# Reading side-chain swaps in a minibinder for erythropoietin

The surface this binder is modelled to cover is mostly helical, with leucines and alanines lying among serines and positively charged arginines. It belongs to erythropoietin, the hormone that drives red blood cell production, here from a perching bird (Passeriformes).

Target sequence: MERFILEARDAERGTAGCGPHCDLPEAVAVPDPGVNFNLWRSLDAGSRAQEVARGQAALAAAVLRARELLRDPRVRPSLDRAYGAARSLARLLRGLPAPAPPPASPPAPVRVRTLPRLLGVLSRFLRGKVRLYLADTCPR

Starting binder, 69 residues: MSLREQLRKAMRQLEAFDNLLDGGGDDDDDEDFEEVASAFSSASSPEAKIEFFASLMDKLISLLKRLFS

Predicted structure:
């Protein structure tokens, strides 16, 4: 009885987890999702919008790269959706009023080697810079 | 609701939002589409649309992290 329950849990985790199928064969560069509040406070609204738009575009590109690197058909549909969502957010953010600064610097040197780590960076970017920009620009 | 059902709902809602952004009117009687269409109409500014989309995207990412953990 207990062995059967443990085997059922292991099978369920195996189905939900991707194991080696989530290991990226090469590292993918992503922007650092963290917020330096001293630097952030020194930026005007247009510069904040540009920072958020550039970061999201880099993350969308990183999700696309991860999709190209991961060939397992069990993860590809979810990666297609994650890429579509990331790309749509990047498009929305490019529509914000911002100055036209020089071309962005290369992405931050943070590198990820697994899909869960990549999605974690994307989630923290959404909860950090994107939400902070919206809170600063559109007070309640 | 199971993890798969939550993930399927989140994906349908993001797809509905993408369709509304492109100006397409998908008038399905899908409950998930109507919920997103109502929120999209209520979001009168680009910033409000981004905030709603970010919340849907955050939900999707949280579900995917649990699926792939």
């Amino acid at each position: 009885m207990e062995r059967f329950i443990l085997e059922a849990r292991d099978a369920e985790r195996g189905t939900a987890g991707c194991g080696p199928h989530c290991d990226l064969p090469e590292a993918v560069a992503v922007p650092d999702p963290g917020v330096n509040f001293n630097l952030w406070r020194s930026l005007d609204a247009g510069s904040r919008a540009q920072e958020v738009a550039r970061g999201q575009a880099a993350l969308a590109a990183a999700v696309l790269r991860a999709r190209e690197l991961l060939r397992d058909p069990r993860v590809r549909p979810s990666l297609d959706r994650a890429y579509g969502a990331a790309r749509s957010l990047a498009r929305l953010l490019r529509g914000l009023p911002a100055p036209a600064p020089p071309p962005a610097s290369p992405p931050a040197p943070v590198r990820v080697r697994t899909l869960p780590r990549l999605l974690g960076v994307l989630s923290r970017f959404l909860r950090g810079k994107v939400r902070l920009y919206l809170a600063d620009t559109c007070p309640r | 609701m199971s993890l798969r059902e939550q993930l399927r709902k989140a994906m349908r809602q993001l797809e509905a939002f993408d369709n509304l952004l492109d100006g397409g009117g998908d008038d399905d009687d899908d409950e998930d589409f109507e919920e997103v269409a109502s929120a999209f109409s209520s979001a009168s500014s680009p910033e409000a649309k981004i905030e709603f989309f970010a919340s849907l995207m955050d939900k999707l990412i949280s579900l995917l992290k649990r699926l792939f953990s």

Nothing here is measured in a laboratory: every structure and outcome is a computed prediction. Each step swaps one binder residue in the reference, the best design so far, which is initially the starting binder.

## Step 1: p.Ile61Leu

Ile61 lies in the binder's third helix. The starting design has no reliable placement on the target, so no contacts can be assigned. Does p.Ile61Leu enhance predicted affinity over the reference?

Result: No, it is comparable.

The variant also lacks a reliable placement, so exchanging these hydrophobic isomers reveals little.

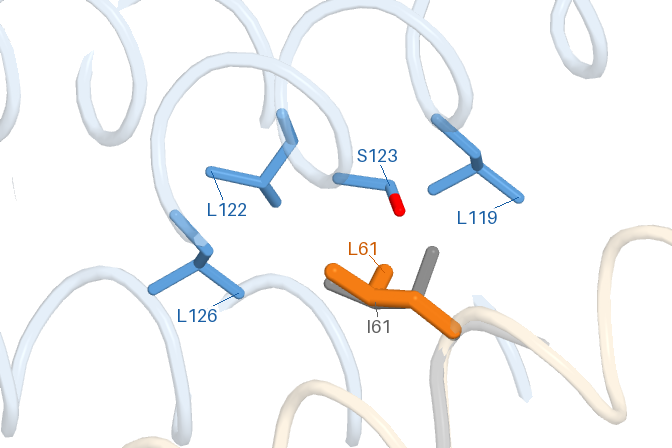
The p.Ile61Leu swap near target Leu119, Leu122, Ser123 and Leu126, with the old side chain gray, the new one orange and target residues blue. Each close-up shows one of several predicted models, with close polar atoms joined by dashes; some don't hold up in repeat predictions, and the text doesn't count them.

## Step 2: p.Met11Arg

Met11, in the first helix, likewise has no known partner. What is the predicted effect of p.Met11Arg on binding?

Result: Negative.

The placement stays uncertain. A positive charge may suit this arginine-bearing surface poorly, but no contacts confirm that.

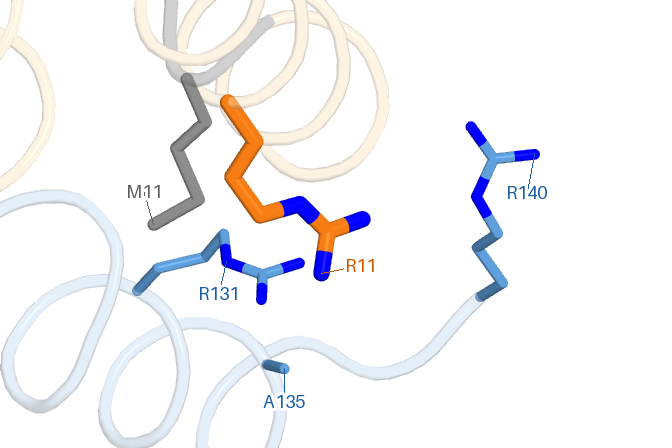
The p.Met11Arg swap with target Arg131, Ala135 and Arg140.

## Step 3: p.Phe17Leu

Phe17 is an aromatic residue in the first helix, also without assignable contacts. Which is predicted to bind more tightly, p.Phe17Leu or the reference?

Result: The reference.

Neither docks convincingly, so contacts cannot explain the cost of the smaller side chain.

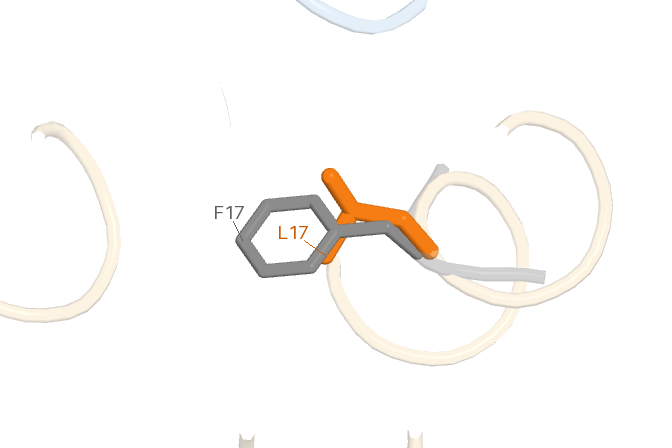
The p.Phe17Leu swap, with no target residue close enough to draw.

## Step 4: p.Lys65Ile

Lys65 carries a positive charge near the end of the third helix, with no established partner. Is affinity expected to rise with p.Lys65Ile?

Result: Yes, greatly.

The binder now docks confidently, with Ile65 resting against target Leu119. A hydrophobic side chain probably suits that leucine better than a charged one, which is costly to shield from water. This variant becomes the reference.

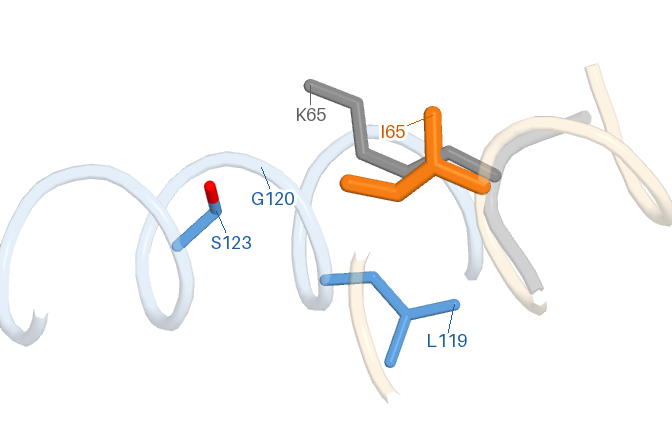
The p.Lys65Ile swap with target Leu119, Gly120 and Ser123.

## Step 5: p.Glu47Gln

Glu47, early in the third helix, lies against target Leu96, Thr137 and Cys138. How does p.Glu47Gln affect modelled binding?

Result: Negatively.

Gln47 keeps Leu96 and Cys138 but loses Thr137. Binder Met11 gains a contact with target Ser78, while binder Ile50 loses target Leu93 and binder Phe68 loses Ser78. Removing the charge seems to disturb packing well beyond this position.

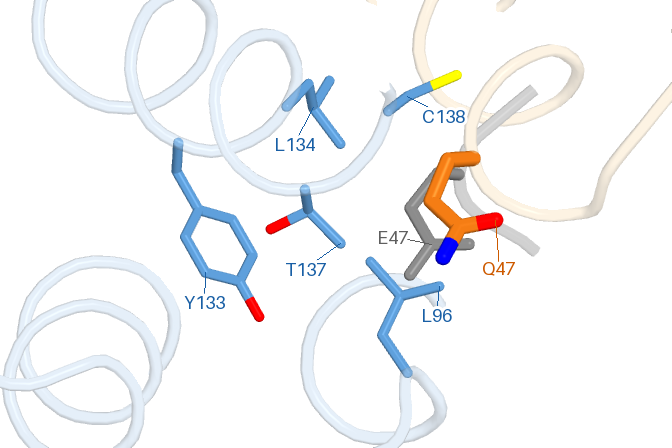
The p.Glu47Gln swap with target Leu96, Thr137 and Cys138.

## Step 6: p.Ile50Leu

Ile50, in the third helix, nestles among target Leu92, Leu93, Leu96 and Leu134. Compare p.Ile50Leu with the reference: which has the tighter predicted binding?

Result: The reference, by a wide margin.

Leu50 makes no consistent contact, the binder shifts, and its Glu47 loses target Leu96. Both side chains are hydrophobic and equal in size, so this cluster probably selects for isoleucine's branching near the backbone.

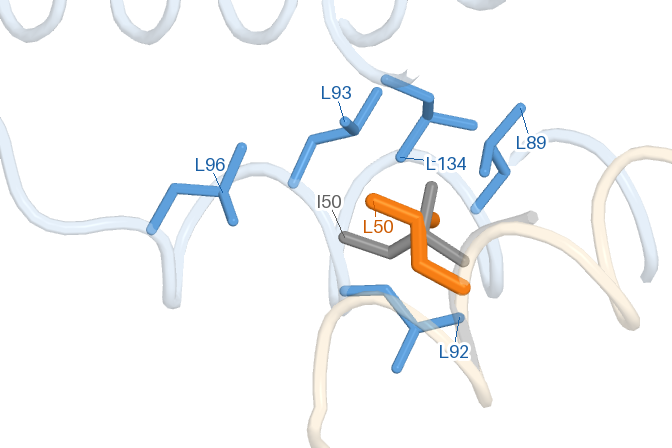
The p.Ile50Leu swap with target Leu92, Leu93, Leu96 and Leu134.

## Step 7: p.Leu64Ala

Leu64, in the third helix, rests on target Ser78. Does p.Leu64Ala show enhanced affinity in the prediction?

Result: No, sharply diminished.

The binder no longer docks reliably. Alanine's lone methyl group probably cannot fill the space leucine occupies.

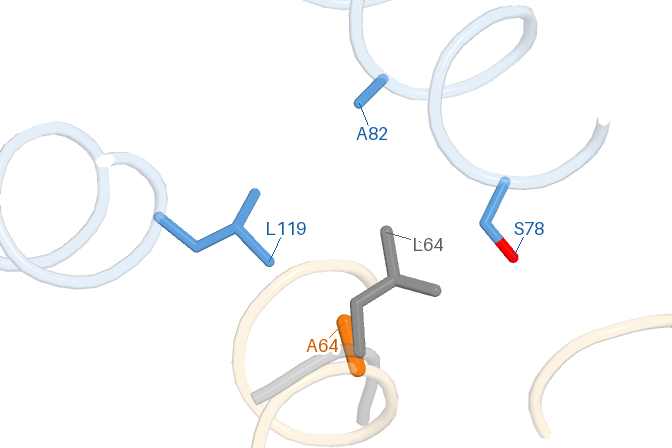
The p.Leu64Ala swap with target Ser78, Ala82 and Leu119.

## Step 8: p.Phe53Asp

Phe53, in the third helix, covers target Ala85, Ser88, Leu89 and Leu92. What does p.Phe53Asp do to predicted binding?

Result: The effect is strongly negative.

No dependable placement remains. The swap removes a broad ring and brings a charge to a largely nonpolar patch, and either could be responsible.

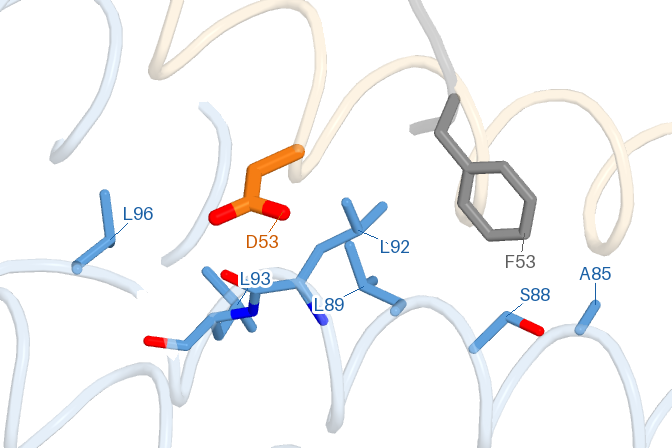
The p.Phe53Asp swap with target Ala85, Ser88, Leu89 and Leu92.

## Step 9: p.Glu15Arg

Glu15, in the first helix, only grazes target Arg81. Which is expected to hold the target more tightly, p.Glu15Arg or the reference?

Result: Neither; they look equivalent.

Arg15 puts a like charge near Arg81, yet without evident cost. Perhaps glutamate contributes little and the flexible arginine stays exposed to water. The reference keeps Glu15.

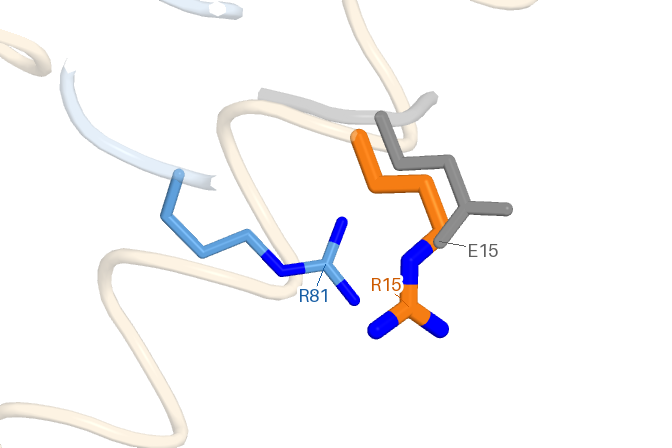
The p.Glu15Arg swap with target Arg81.

## Step 10: p.Asp18Asn

Asp18, in the first helix, hydrogen-bonds to target Ser88. Is computed affinity higher with p.Asp18Asn?

Result: No, it is lower.

Asn18 retains the hydrogen bond, so that contact does not explain the decline. The missing negative charge may matter, with target Arg81 and Arg91 nearby.

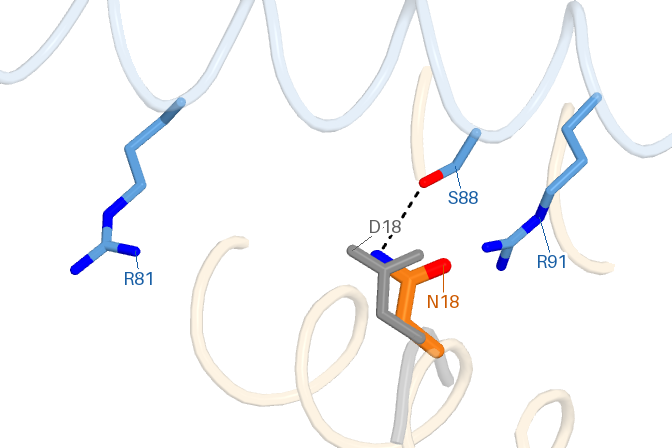
The p.Asp18Asn swap with target Arg81, Ser88 and Arg91.

## Step 11: p.Leu64Val

We return to Leu64, the third-helix neighbor of target Ser78. What is the predicted effect of p.Leu64Val on binding?

Result: Strongly negative.

The binder adopts a different pose, with Val64 against target Leu89 and Leu134. New hydrophobic contacts are therefore no guarantee of progress. Valine and alanine are both shorter than leucine, suggesting that reach matters here.

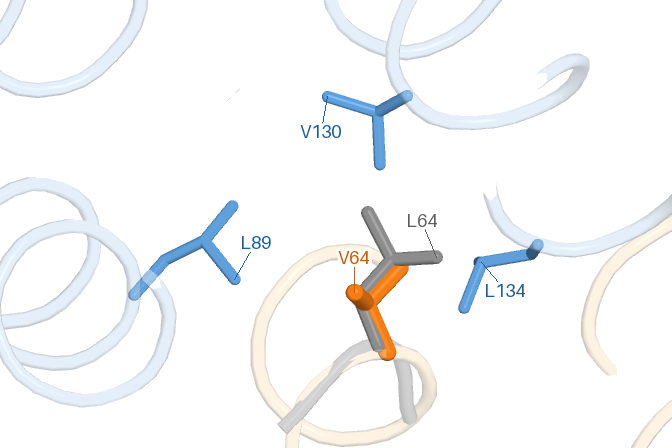
The p.Leu64Val swap with target Leu89, Val130 and Leu134.

## Step 12: p.Glu51Leu

Glu51, in the third helix, leans on target Leu134. Between p.Glu51Leu and the reference, which is modelled to bind more tightly?

Result: The reference.

The binder shifts, and Leu51 instead touches target Pro77 and makes a backbone hydrogen bond with Ser78. Binder Leu21, Glu47 and Ile50 lose target Leu92, Cys138 and Leu93, respectively. An extra hydrophobic side chain may encourage a competing, poorer arrangement.

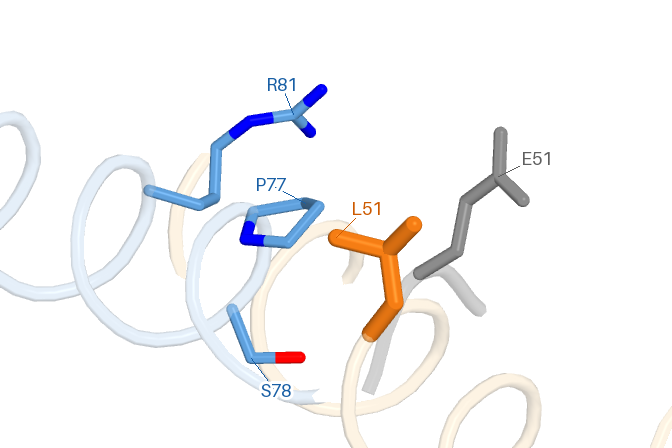
The p.Glu51Leu swap with target Pro77, Ser78 and Arg81.

## Step 13: p.Asp58Trp

Asp58, in the third helix, lies against target Arg127 and forms a salt bridge with it. Does p.Asp58Trp improve predicted affinity?

Result: No, it falls steeply.

Confident docking disappears. Tryptophan cannot replace the pairing of opposite charges, and its bulk may also crowd the site.

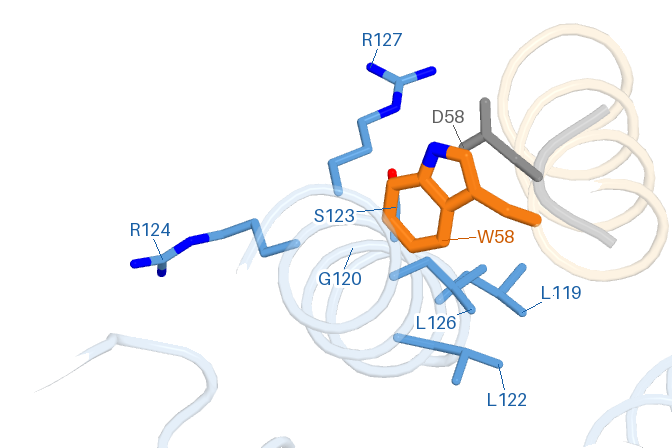
The p.Asp58Trp swap with target Ser123, Leu126 and Arg127.

## Step 14: p.Phe17Tyr

In the current reference, first-helix Phe17 just brushes target Leu92. How is p.Phe17Tyr expected to affect binding?

Result: Very negatively.

Tyr17 has no persistent target contact, the pose moves, and binder Ile50 loses target Leu93. So light a contact hardly explains this. Since leucine also fares worse, albeit in the starting design, phenylalanine may support the binder's own helix packing.

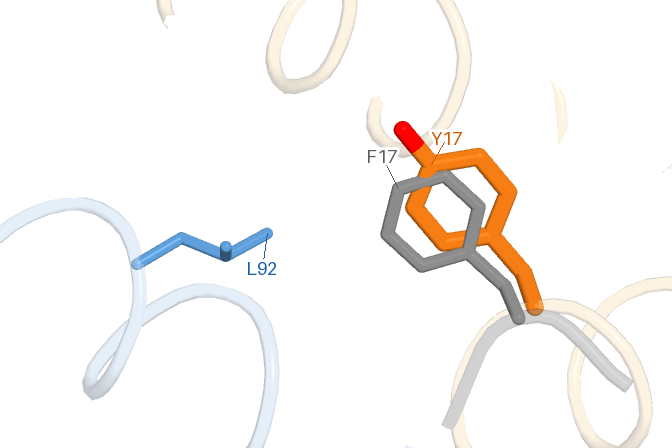
The p.Phe17Tyr swap with target Leu92.

## Step 15: p.Asp18Phe

Consider first-helix Asp18 again, with its hydrogen bond to target Ser88. Which has the stronger computed binding, p.Asp18Phe or the reference?

Result: The reference, by far.

The variant finds no reliable placement. Phenylalanine lacks the charge, as asparagine does, but also gives up hydrogen bonding and adds bulk, plausibly explaining the larger penalty.

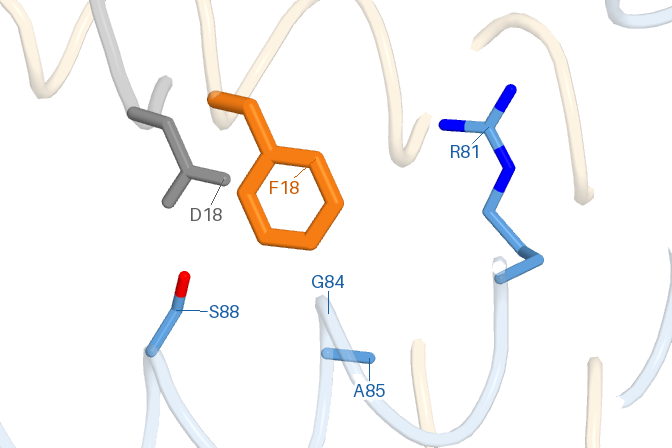
The p.Asp18Phe swap with target Arg81, Ala85 and Ser88.

## Step 16: p.Glu47Asp

Third-helix Glu47 touches target Leu96, Thr137 and Cys138. Does p.Glu47Asp, one carbon shorter, enhance modelled affinity?

Result: No, it is greatly diminished.

The docking becomes uncertain. Glutamine preserves length and costs less, whereas aspartate preserves charge and costs more. Both properties appear useful, with length probably the more important.

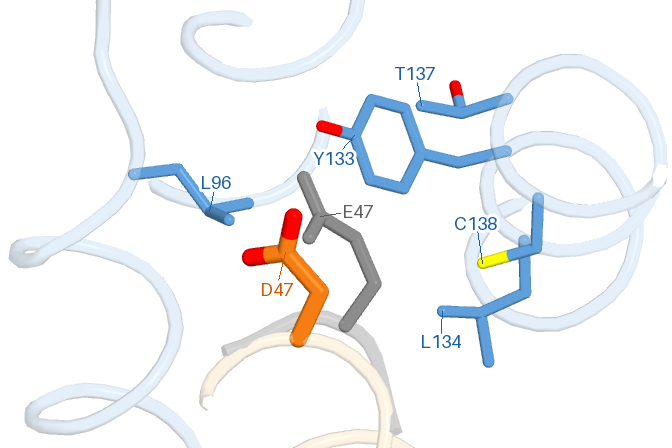
The p.Glu47Asp swap with target Leu96, Thr137 and Cys138.

## Step 17: p.Glu15Asp

First-helix Glu15 makes only glancing contact with target Arg81. What is the predicted effect of p.Glu15Asp on binding?

Result: Positive.

Asp15 forms a salt bridge with Arg81. The shorter side chain probably positions its charge better. That fits the neutral arginine swap, since glutamate has no such bridge to lose. This variant becomes the reference.

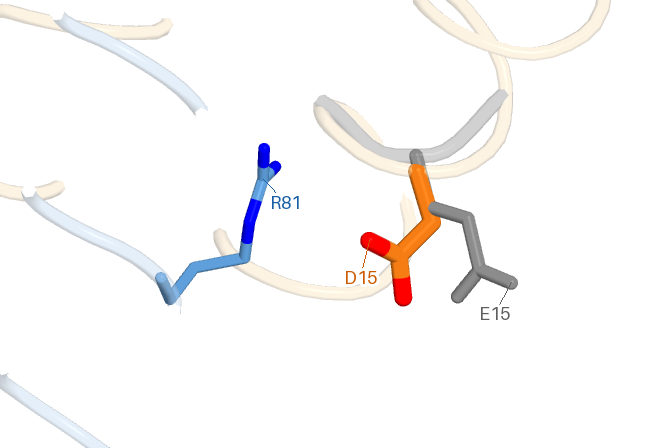
The p.Glu15Asp swap with target Arg81.

## What this target wants from a binder

The best design carries p.Lys65Ile and p.Glu15Asp. It has a confidently modelled interface and is predicted to bind far better than the start.

Final sequence: MSLREQLRKAMRQLDAFDNLLDGGGDDDDDEDFEEVASAFSSASSPEAKIEFFASLMDKLISLLIRLFS

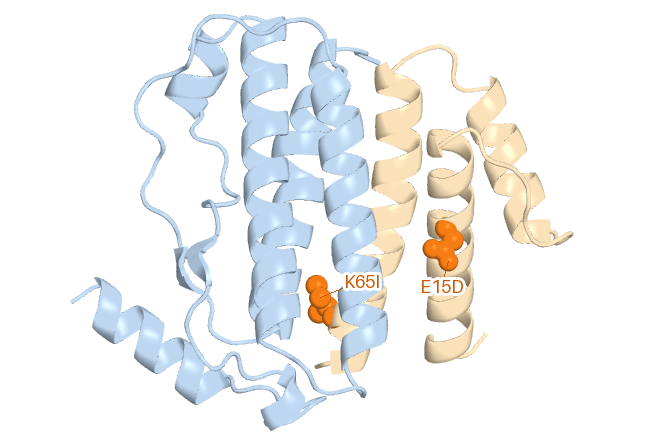
The whole final complex, with the target pale blue, the binder pale orange and side chains that differ from the start as orange spheres.

The predictions favor a closely fitted hydrophobic stripe along the binder's third helix. It needs isoleucine at 50 for the target's leucine cluster, a large nonpolar side chain at 53, leucine's reach at 64, and a hydrophobic residue such as isoleucine at 65 against target Leu119. Binder Met57, Ile61 and Phe68 extend this stripe, though none is varied in a confidently docked design.

Around the stripe, the predictions favor acidic side chains of the proper length. In the final model, binder Asp15 and Asp18 pair with target Arg81, Asp18 also hydrogen-bonds to target Ser88, and binder Asp58 pairs with target Arg127 and Arg131. The untested binder Asp22 pairs with target Arg91. Glutamate is preferred at binder positions 47 and 51, and phenylalanine at 17.

The predictions argue against charge at 53 or 65, shorter side chains at 47 or 64, and bulky aromatics in place of Asp18 or Asp58. Even a conservative swap needs checking: glutamate to aspartate helps at 15 and costs heavily at 47.